Scientist: What is the target, and where is its binding site?

Colleague: It is a DUF6948 domain-containing protein from a Caulobacteraceae bacterium. The site is mostly loops, with contributions from strands and helices, and it mixes aromatic and charged side chains.

Scientist: The target sequence is: MNGVDYVRADSIVTNRPLGPEVIIRTYSAGVHIGTIISREGREVKLANARRLWSWAGAFTLNAVAAKGVNRKESRISIPIEEITLLEVIEIIPVASGIDLSTTEK

The starting minibinder, 89 residues long, is: GVSEDEVAEFFIELQRRDAGAPDFQMTKNEMRRFFDNASEDGKGFSRIVRMASSPDYSKDEIRRYLKKLFDEMGDDMINDFLDFIKRKQ

The two are predicted to dock like this:
């Protein structure tokens, strides 16, 4: 009973579909995408973390979160398992179905 | 008047400012394509440059066209562009 879903739950829990992705705007460390592991004050620990270097297909970060990007014209880094961001200013939830995975190989 | 390069640089800086991201990296050609891809006829960038460079277009016409391309572009951003155009005259 638990074995099938629990085995699949680890792929669900650790993969993109389960946690809400967020776009994080920092004071001086750029823009990041990932899933919040923990949050305290202005510090956010982010899993599956990518840097959003540039984007097209939407003008503002709010629109990126709502509508996504033109992936061929946007630069999203390969992920790292975890980053701690120290001066978080905005946490912007990414809408369901938006693909902000890496555009690098 | 304003040049194509000056318009591209203005909007690159506007995006950089919105993101609070001093290392934002978009080229002028990428910005041109960004406008063109947002337009129905594929000529959005040349059109906004023409509108910005011609006395035949009112501020309201420029605002309406920018909102047509990017419906999320706020009045403050558009007003900054209109002020930029005025300073180049």
């Amino acid at each position: 009973m638990n074995g099938v879903d629990y085995v699949r739950a680890d792929s669900i829990v650790t993969n993109r579909p389960l946690g809400p992705e967020v776009i994080i705007r920092t004071y001086s460390a750029g823009v990041h995408i990932g899933t919040i592991i923990s949050r305290e004050g202005r510090e956010v620990k982010l899993a599956n973390a990518r840097r959003l270097w540039s984007w097209a297909g939407a003008f503002t970060l709010n629109a990126v979160a709502a509508k996504g990007v033109n992936r061929k014209e946007s630069r999203i880094s390969i992920p790292i398992e975890e980053i701690t961001l120290l001066e978080v200013i905005e946490i912007i939830p990414v809408a369901s179905g938006i693909d902000l995975s890496t555009t690098e190989k | 008047g304003v040049s194509e390069d000056e318009v591209a640089e203005f909007f690159i800086e506007l995006q950089r400012r919105d993101a609070g991201a001093p290392d934002f990296q978009m080229t002028k050609n990428e910005m041109r394509r960004f406008f063109d891809n947002a337009s129905e006829d594929g000529k959005g960038f040349s059109r906004i440059v023409r509108m910005a460079s011609s006395p035949d277009y009112s501020k309201d016409e420029i605002r309406r066209y920018l909102k047509k391309l990017f419906d999320e572009m706020g009045d403050d951003m558009i007003n900054d562009f209109l002020d930029f155009i005025k300073r180049k005259q």

What do we know about the pair?

Colleague: Every structure and effect on binding here is a computed estimate, not a measurement. The starting design has no reliable placement on the target. Each candidate is built from, and compared with, the best design so far, called the parent.

Scientist: Does arginine in place of the binder's Leu14 weaken or strengthen its grip?

Colleague: It is predicted to weaken it. This position is in helix 1, but neither version docks convincingly, so contacts cannot tell us why.

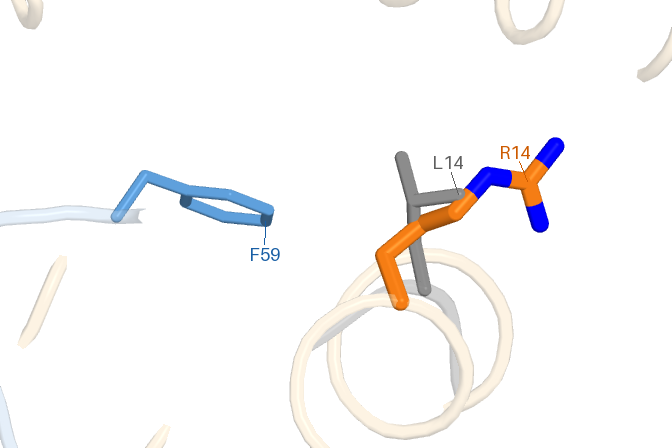
Arginine in place of Leu14 near target Phe59, with the old side chain gray, the new one orange and the target residue blue. Here and below, any dashes link polar atoms that lie close in one sampled model; the text follows the consensus of the predictions, so the two can differ.

Scientist: How does glycine in place of Phe34 fare?

Colleague: About equally in the prediction, so the parent stays. Helix 2 gives up an aromatic ring, and the binder's placement remains uncertain.

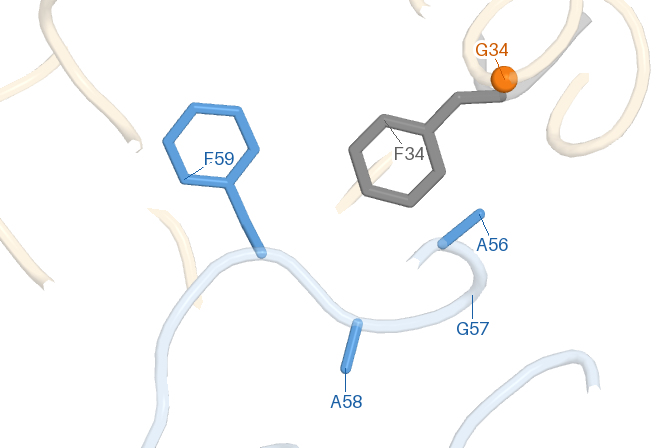
Glycine in place of Phe34, with target Ala56 through Phe59.

Scientist: Verdict on glutamate in place of Met26?

Colleague: Detrimental, as modelled. A hydrophobic loop residue becomes acidic, but there is no dependable interface to interpret.

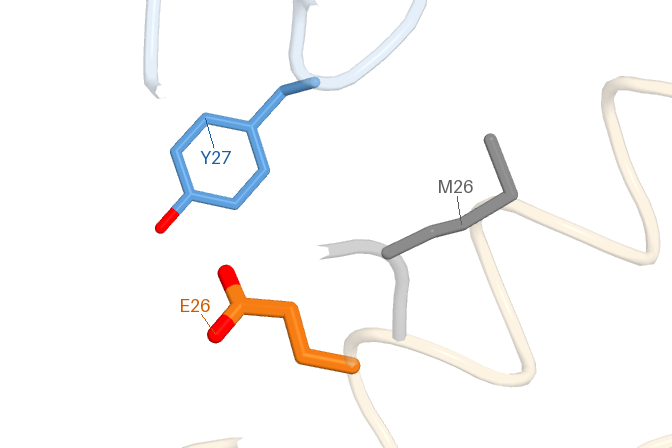
Glutamate in place of Met26 near target Tyr27, with the old binder laid onto the new pose.

Scientist: What happens to the grip with asparagine in place of Asp18, glutamate in place of Gly20 and glutamine in place of Glu72?

Colleague: It is expected to weaken. These mutations redistribute charge across helix 1 and two loops. The placement is still unsettled, and none can be blamed individually.

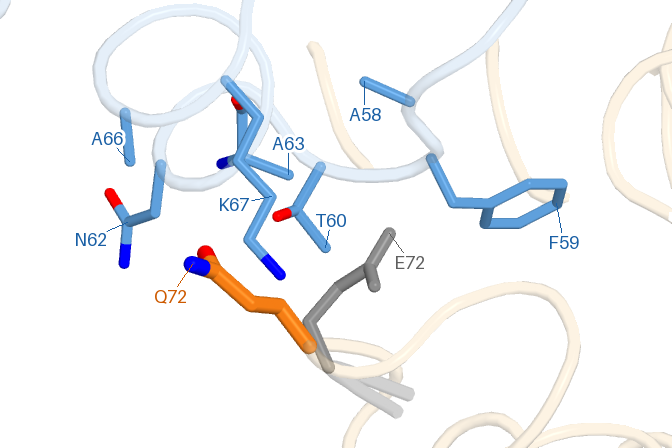
Glutamine in place of Glu72, with target residues including Phe59, Thr60 and Lys67.

Scientist: How does lysine in place of Gln15 compare with the parent?

Colleague: It fares far better in the prediction and becomes the parent. The binder now has a defined position. From helix 1, Lys15 hydrogen-bonds to the backbone of target Trp55, Ala58 and Phe59, while lying against Trp55 and Phe59.

Lysine ends in an ammonium group that can donate hydrogen bonds to several carbonyl oxygens, and its hydrocarbon stem suits aromatic neighbours. That combination probably anchors the binder to this target loop.

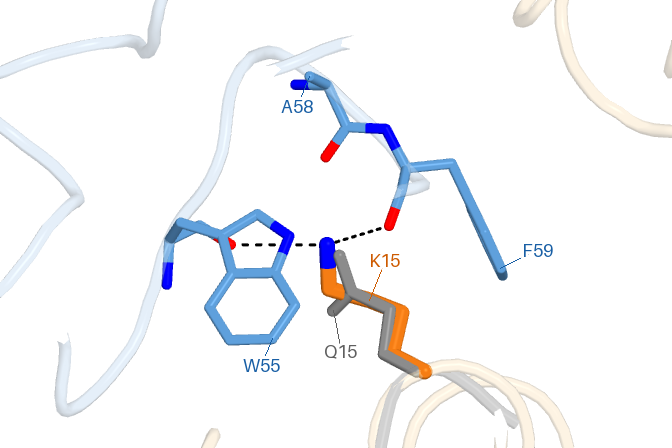
Lysine in place of Gln15, with target Trp55, Ala58 and Phe59.

Scientist: Verdict on asparagine in place of Asp23?

Colleague: Strongly detrimental, by prediction. Asp23, in a binder loop, forms a salt bridge with target Arg51 and rests against Trp53. Asparagine is similar in size but uncharged, and only grazes them. Binder Asp18 and Met77 gain contacts, while Ala19 loses target Leu61. The missing charge pair is the likeliest cause.

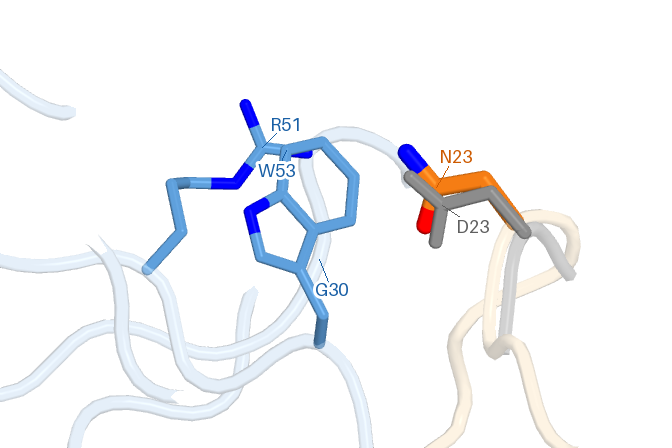
Asparagine in place of Asp23, with target Gly30, Arg51 and Trp53.

Scientist: Does tryptophan in place of Leu14 tighten or loosen the grip?

Colleague: It loosens the predicted grip. In this parent, Leu14 sits against target Phe59, whereas tryptophan finds no lasting contact. Binder Ala19 and Phe34 also lose their packing with target Leu61 and Gly57, respectively. Both tryptophan and arginine may be too large here, though the arginine candidate offered no reliable structure.

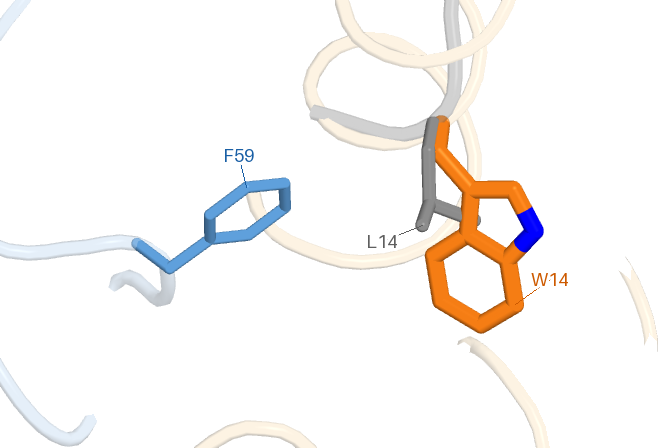
Tryptophan in place of Leu14, with target Phe59.

Scientist: How does glutamate in place of Met77 fare?

Colleague: Far worse, as computed. Methionine reaches from helix 5 to target Phe59, and glutamate loses that contact. Binder Asp18 gains a hydrogen bond to the backbone of target Leu61 as Ala19 parts from that residue. A carboxylate prefers water, so it is probably a poor cover for an aromatic ring.

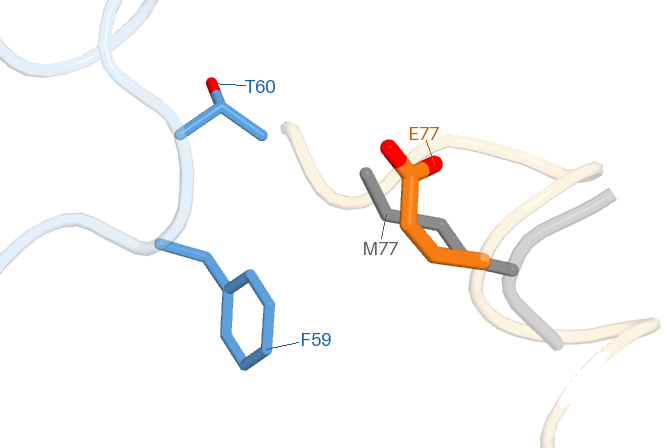
Glutamate in place of Met77, with target Phe59 and Thr60.

Scientist: Verdict on arginine in place of Lys15?

Colleague: Predicted to be detrimental. Arginine keeps the hydrogen bonds to the backbone of target Trp55 and Ala58, but loses the one to Phe59 and the packing against Trp55. Binder Gln25 and Glu30 also release target Arg75, among other shifts. Positive charge alone seems insufficient: lysine's compact tip may fit where arginine's broad, flat one struggles.

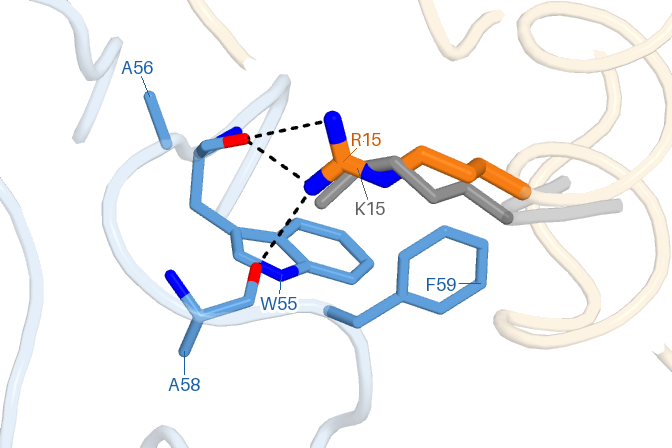
Arginine in place of Lys15, with target Trp55, Ala56, Ala58 and Phe59.

Scientist: Take glutamate in place of Asp18, asparagine in place of Phe34 and aspartate in place of Glu72. Is the grip weaker or stronger?

Colleague: Stronger in the prediction, and all three are carried forward. Asp18 only brushed the target. The longer Glu18 forms a salt bridge with target Arg25, hydrogen-bonds to the backbone of Leu61, and nestles against Trp55, Thr60 and Leu61.

Binder Phe34 lay along target Ala56 through Phe59; Asn34 keeps the Ala56 contact and hydrogen-bonds to the Gly57 backbone. Binder Asp72 gives up glutamate's salt bridge with target Lys67, but adds hydrogen bonds to Thr60 and keeps the one to the Phe59 backbone. Binder Lys15 loses its own bond to that backbone position. Better polar matching may explain the gain, but no single mutation can take the credit.

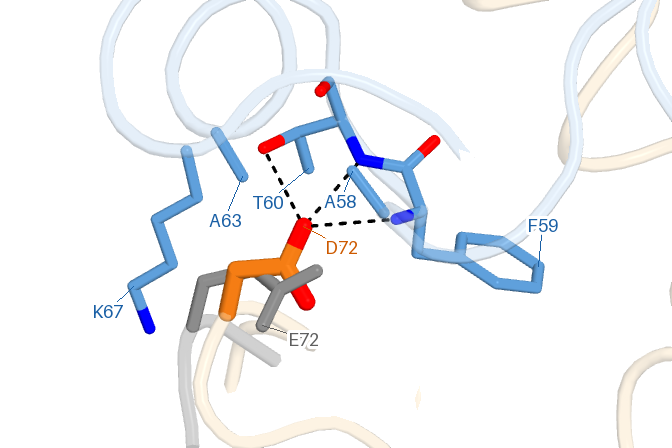
Aspartate in place of Glu72, with target Ala58, Phe59, Thr60, Ala63 and Lys67.

Scientist: How does a candidate fare with tyrosine in place of Phe11, leucine in place of Phe24 and threonine in place of Asp71?

Colleague: Far worse, as modelled, and it no longer docks reliably. In the parent, Phe11 in helix 1 touches target Phe59. In the binder's loops, Phe24 lies against target Ser54 and Trp55, and Asp71 pairs with target Lys67. Adding a hydroxyl, removing a ring or removing a charge could each do harm, and their effects cannot be separated.

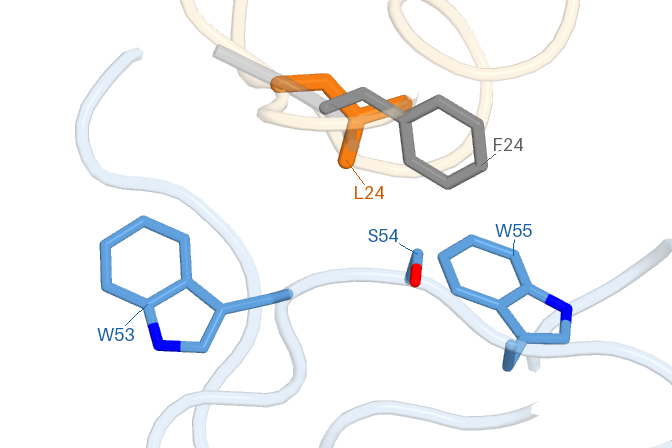
Leucine in place of Phe24, with target Trp53, Ser54 and Trp55.

Scientist: Verdict on proline in place of Asp23?

Colleague: Strongly detrimental in the prediction. Proline touches target Gly30 and Trp53 but cannot form the salt bridge with Arg51. Binder Glu18 also loses its bridge to target Arg25, and Met26 leaves target Ala56. Proline may distort the loop, but its shared feature with asparagine is the absent negative charge.

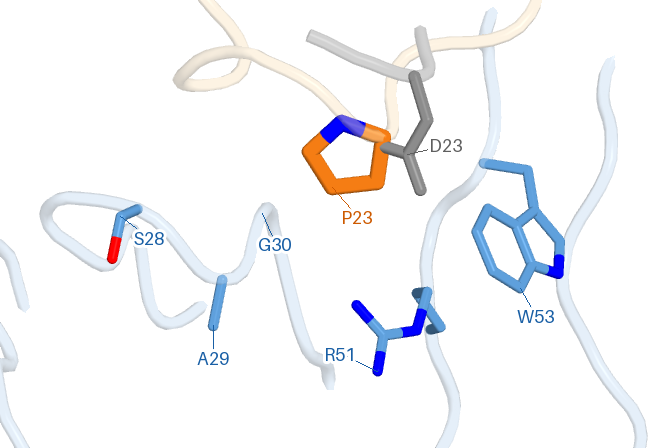
Proline in place of Asp23, with target residues including Gly30, Arg51 and Trp53.

Scientist: Does tyrosine in place of Glu30 weaken or strengthen the grip?

Colleague: It is predicted to weaken it greatly. Glu30, in helix 2, only skims target Glu73 in this parent, and tyrosine makes no stable contact, so direct contacts explain little. However, binder Asp23, Gln25 and Met26 lose interactions with target Trp53, Ser54 and Ala56, respectively. The bulky ring may unsettle that neighbouring binder loop.

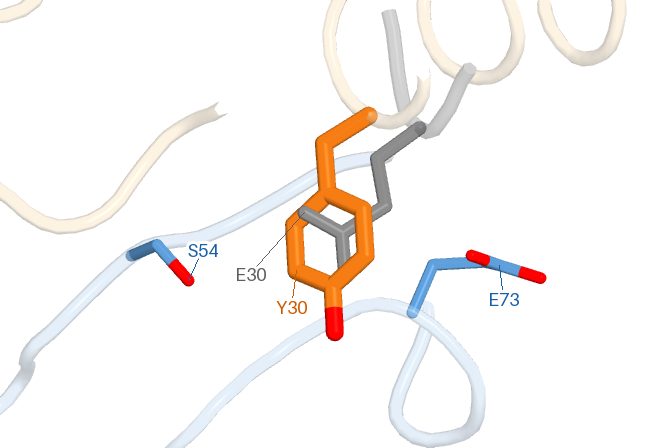
Tyrosine in place of Glu30, with target Ser54 and Glu73.

Scientist: How does asparagine in place of Gly20 fare?

Colleague: Better, as computed, and it becomes the parent. The loop glycine hardly reached the target. Asparagine lies against target Arg25 and hydrogen-bonds to the backbone of Thr26 and Tyr27. An amide can both donate and accept hydrogen bonds, which suits exposed backbone. This apparently outweighs binder Asp23 losing its contact with target Trp53.

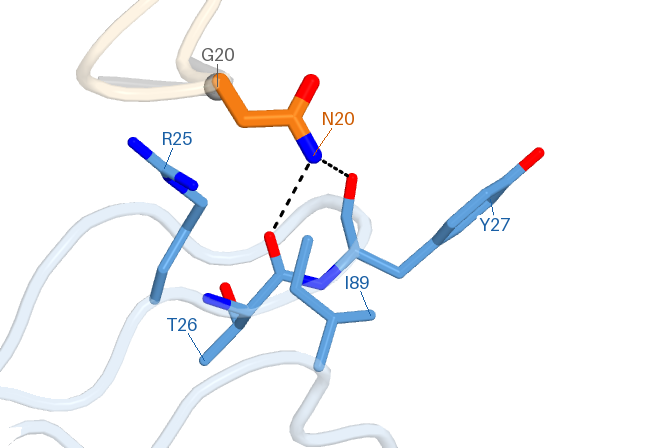
Asparagine in place of Gly20, with target Arg25, Thr26, Tyr27 and Ile89.

Scientist: Verdict on threonine in place of Ala19?

Colleague: Predicted to be strongly detrimental. Alanine, in helix 1, sits against target Trp55. Threonine keeps that contact and adds Val31, and binder Asp23 regains target Trp53. But neighbouring Asn20 loses its bond to the backbone of target Thr26. The branched side chain may crowd a tight spot, so extra contacts need not mean a better fit.

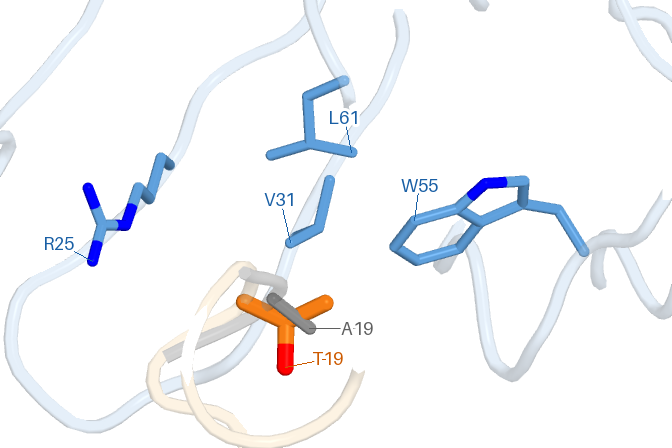
Threonine in place of Ala19, with target Arg25, Val31, Trp55 and Leu61.

Scientist: Does aspartate in place of Asn79 tighten or loosen the grip?

Colleague: Neither; the predicted grip is essentially unchanged, and the parent stays. This helix 5 position has no persistent target contact with either side chain, which probably explains its tolerance.

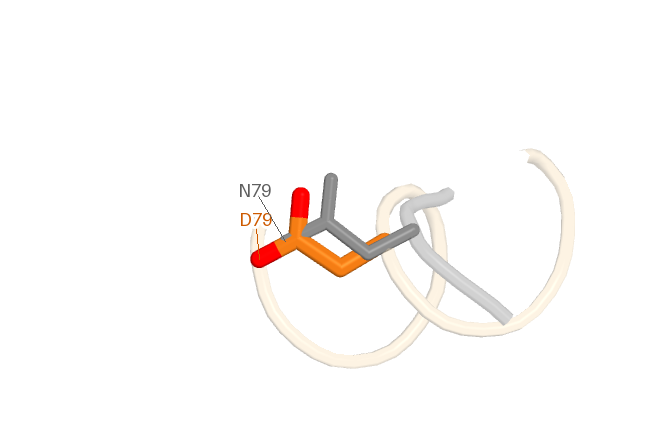
Aspartate in place of Asn79, with no target residue close enough to draw.

Scientist: How does tyrosine in place of Phe70 fare?

Colleague: Worse, according to the prediction. Both rings touch target Phe59 from a binder loop, so that contact does not explain it. Farther away, binder Gln25 loses its backbone pairing with target Trp53, and Met26 and Arg33 lose packing with target Ala56 and Glu73. Accommodating the hydroxyl may shift the binder.

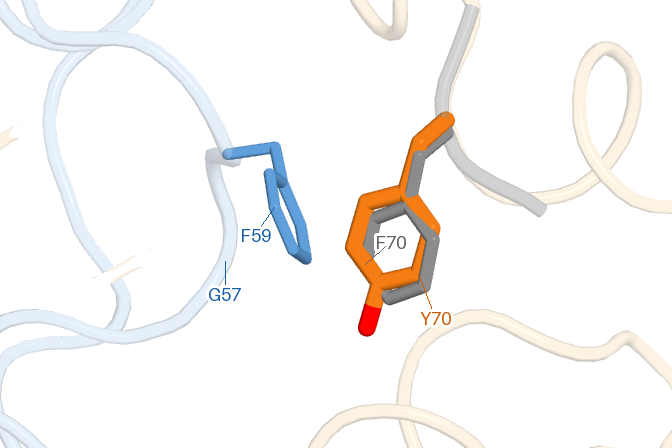
Tyrosine in place of Phe70, with target Gly57 and Phe59.

Scientist: Which design is best overall?

Colleague: The one carrying Lys15, Glu18, Asn20, Asn34 and Asp72. It is predicted to do far better than the start, with a confidently modelled interface. Its sequence is: GVSEDEVAEFFIELKRREANAPDFQMTKNEMRRNFDNASEDGKGFSRIVRMASSPDYSKDEIRRYLKKLFDDMGDDMINDFLDFIKRKQ

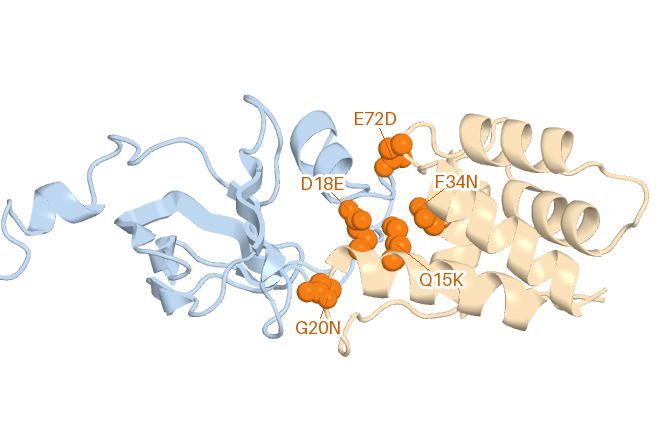
The final complex, with the target pale blue, the binder pale orange and side chains that differ from the start as orange spheres.

Scientist: So what does this target want from a binder?

Colleague: The predictions favor polar side chains that reach the target's loop backbone. Lys15, bonding to target Trp55 and Ala58, and Asn20, bonding to target Thr26 and Tyr27, have individual support. Binder Glu18, Asn34 and Asp72 are supported only as a group.

They also favor a hydrophobic surround for target Phe59, supplied by binder Phe11, Leu14, Phe70, Met73 and Met77, with Phe24 and a small Ala19 against target Trp55. Among the charge pairs, binder Asp23 with target Arg51 has the clearest evidence. Binder Glu30, Arg33 and Asp71 also pair with target Arg75, Glu73 and Lys67, respectively.

On the binder, the predictions argue against removing the charge of Asp23, putting an acid at position 77, swapping Lys15 for arginine, or adding bulk at positions 14, 19, 30 and 70.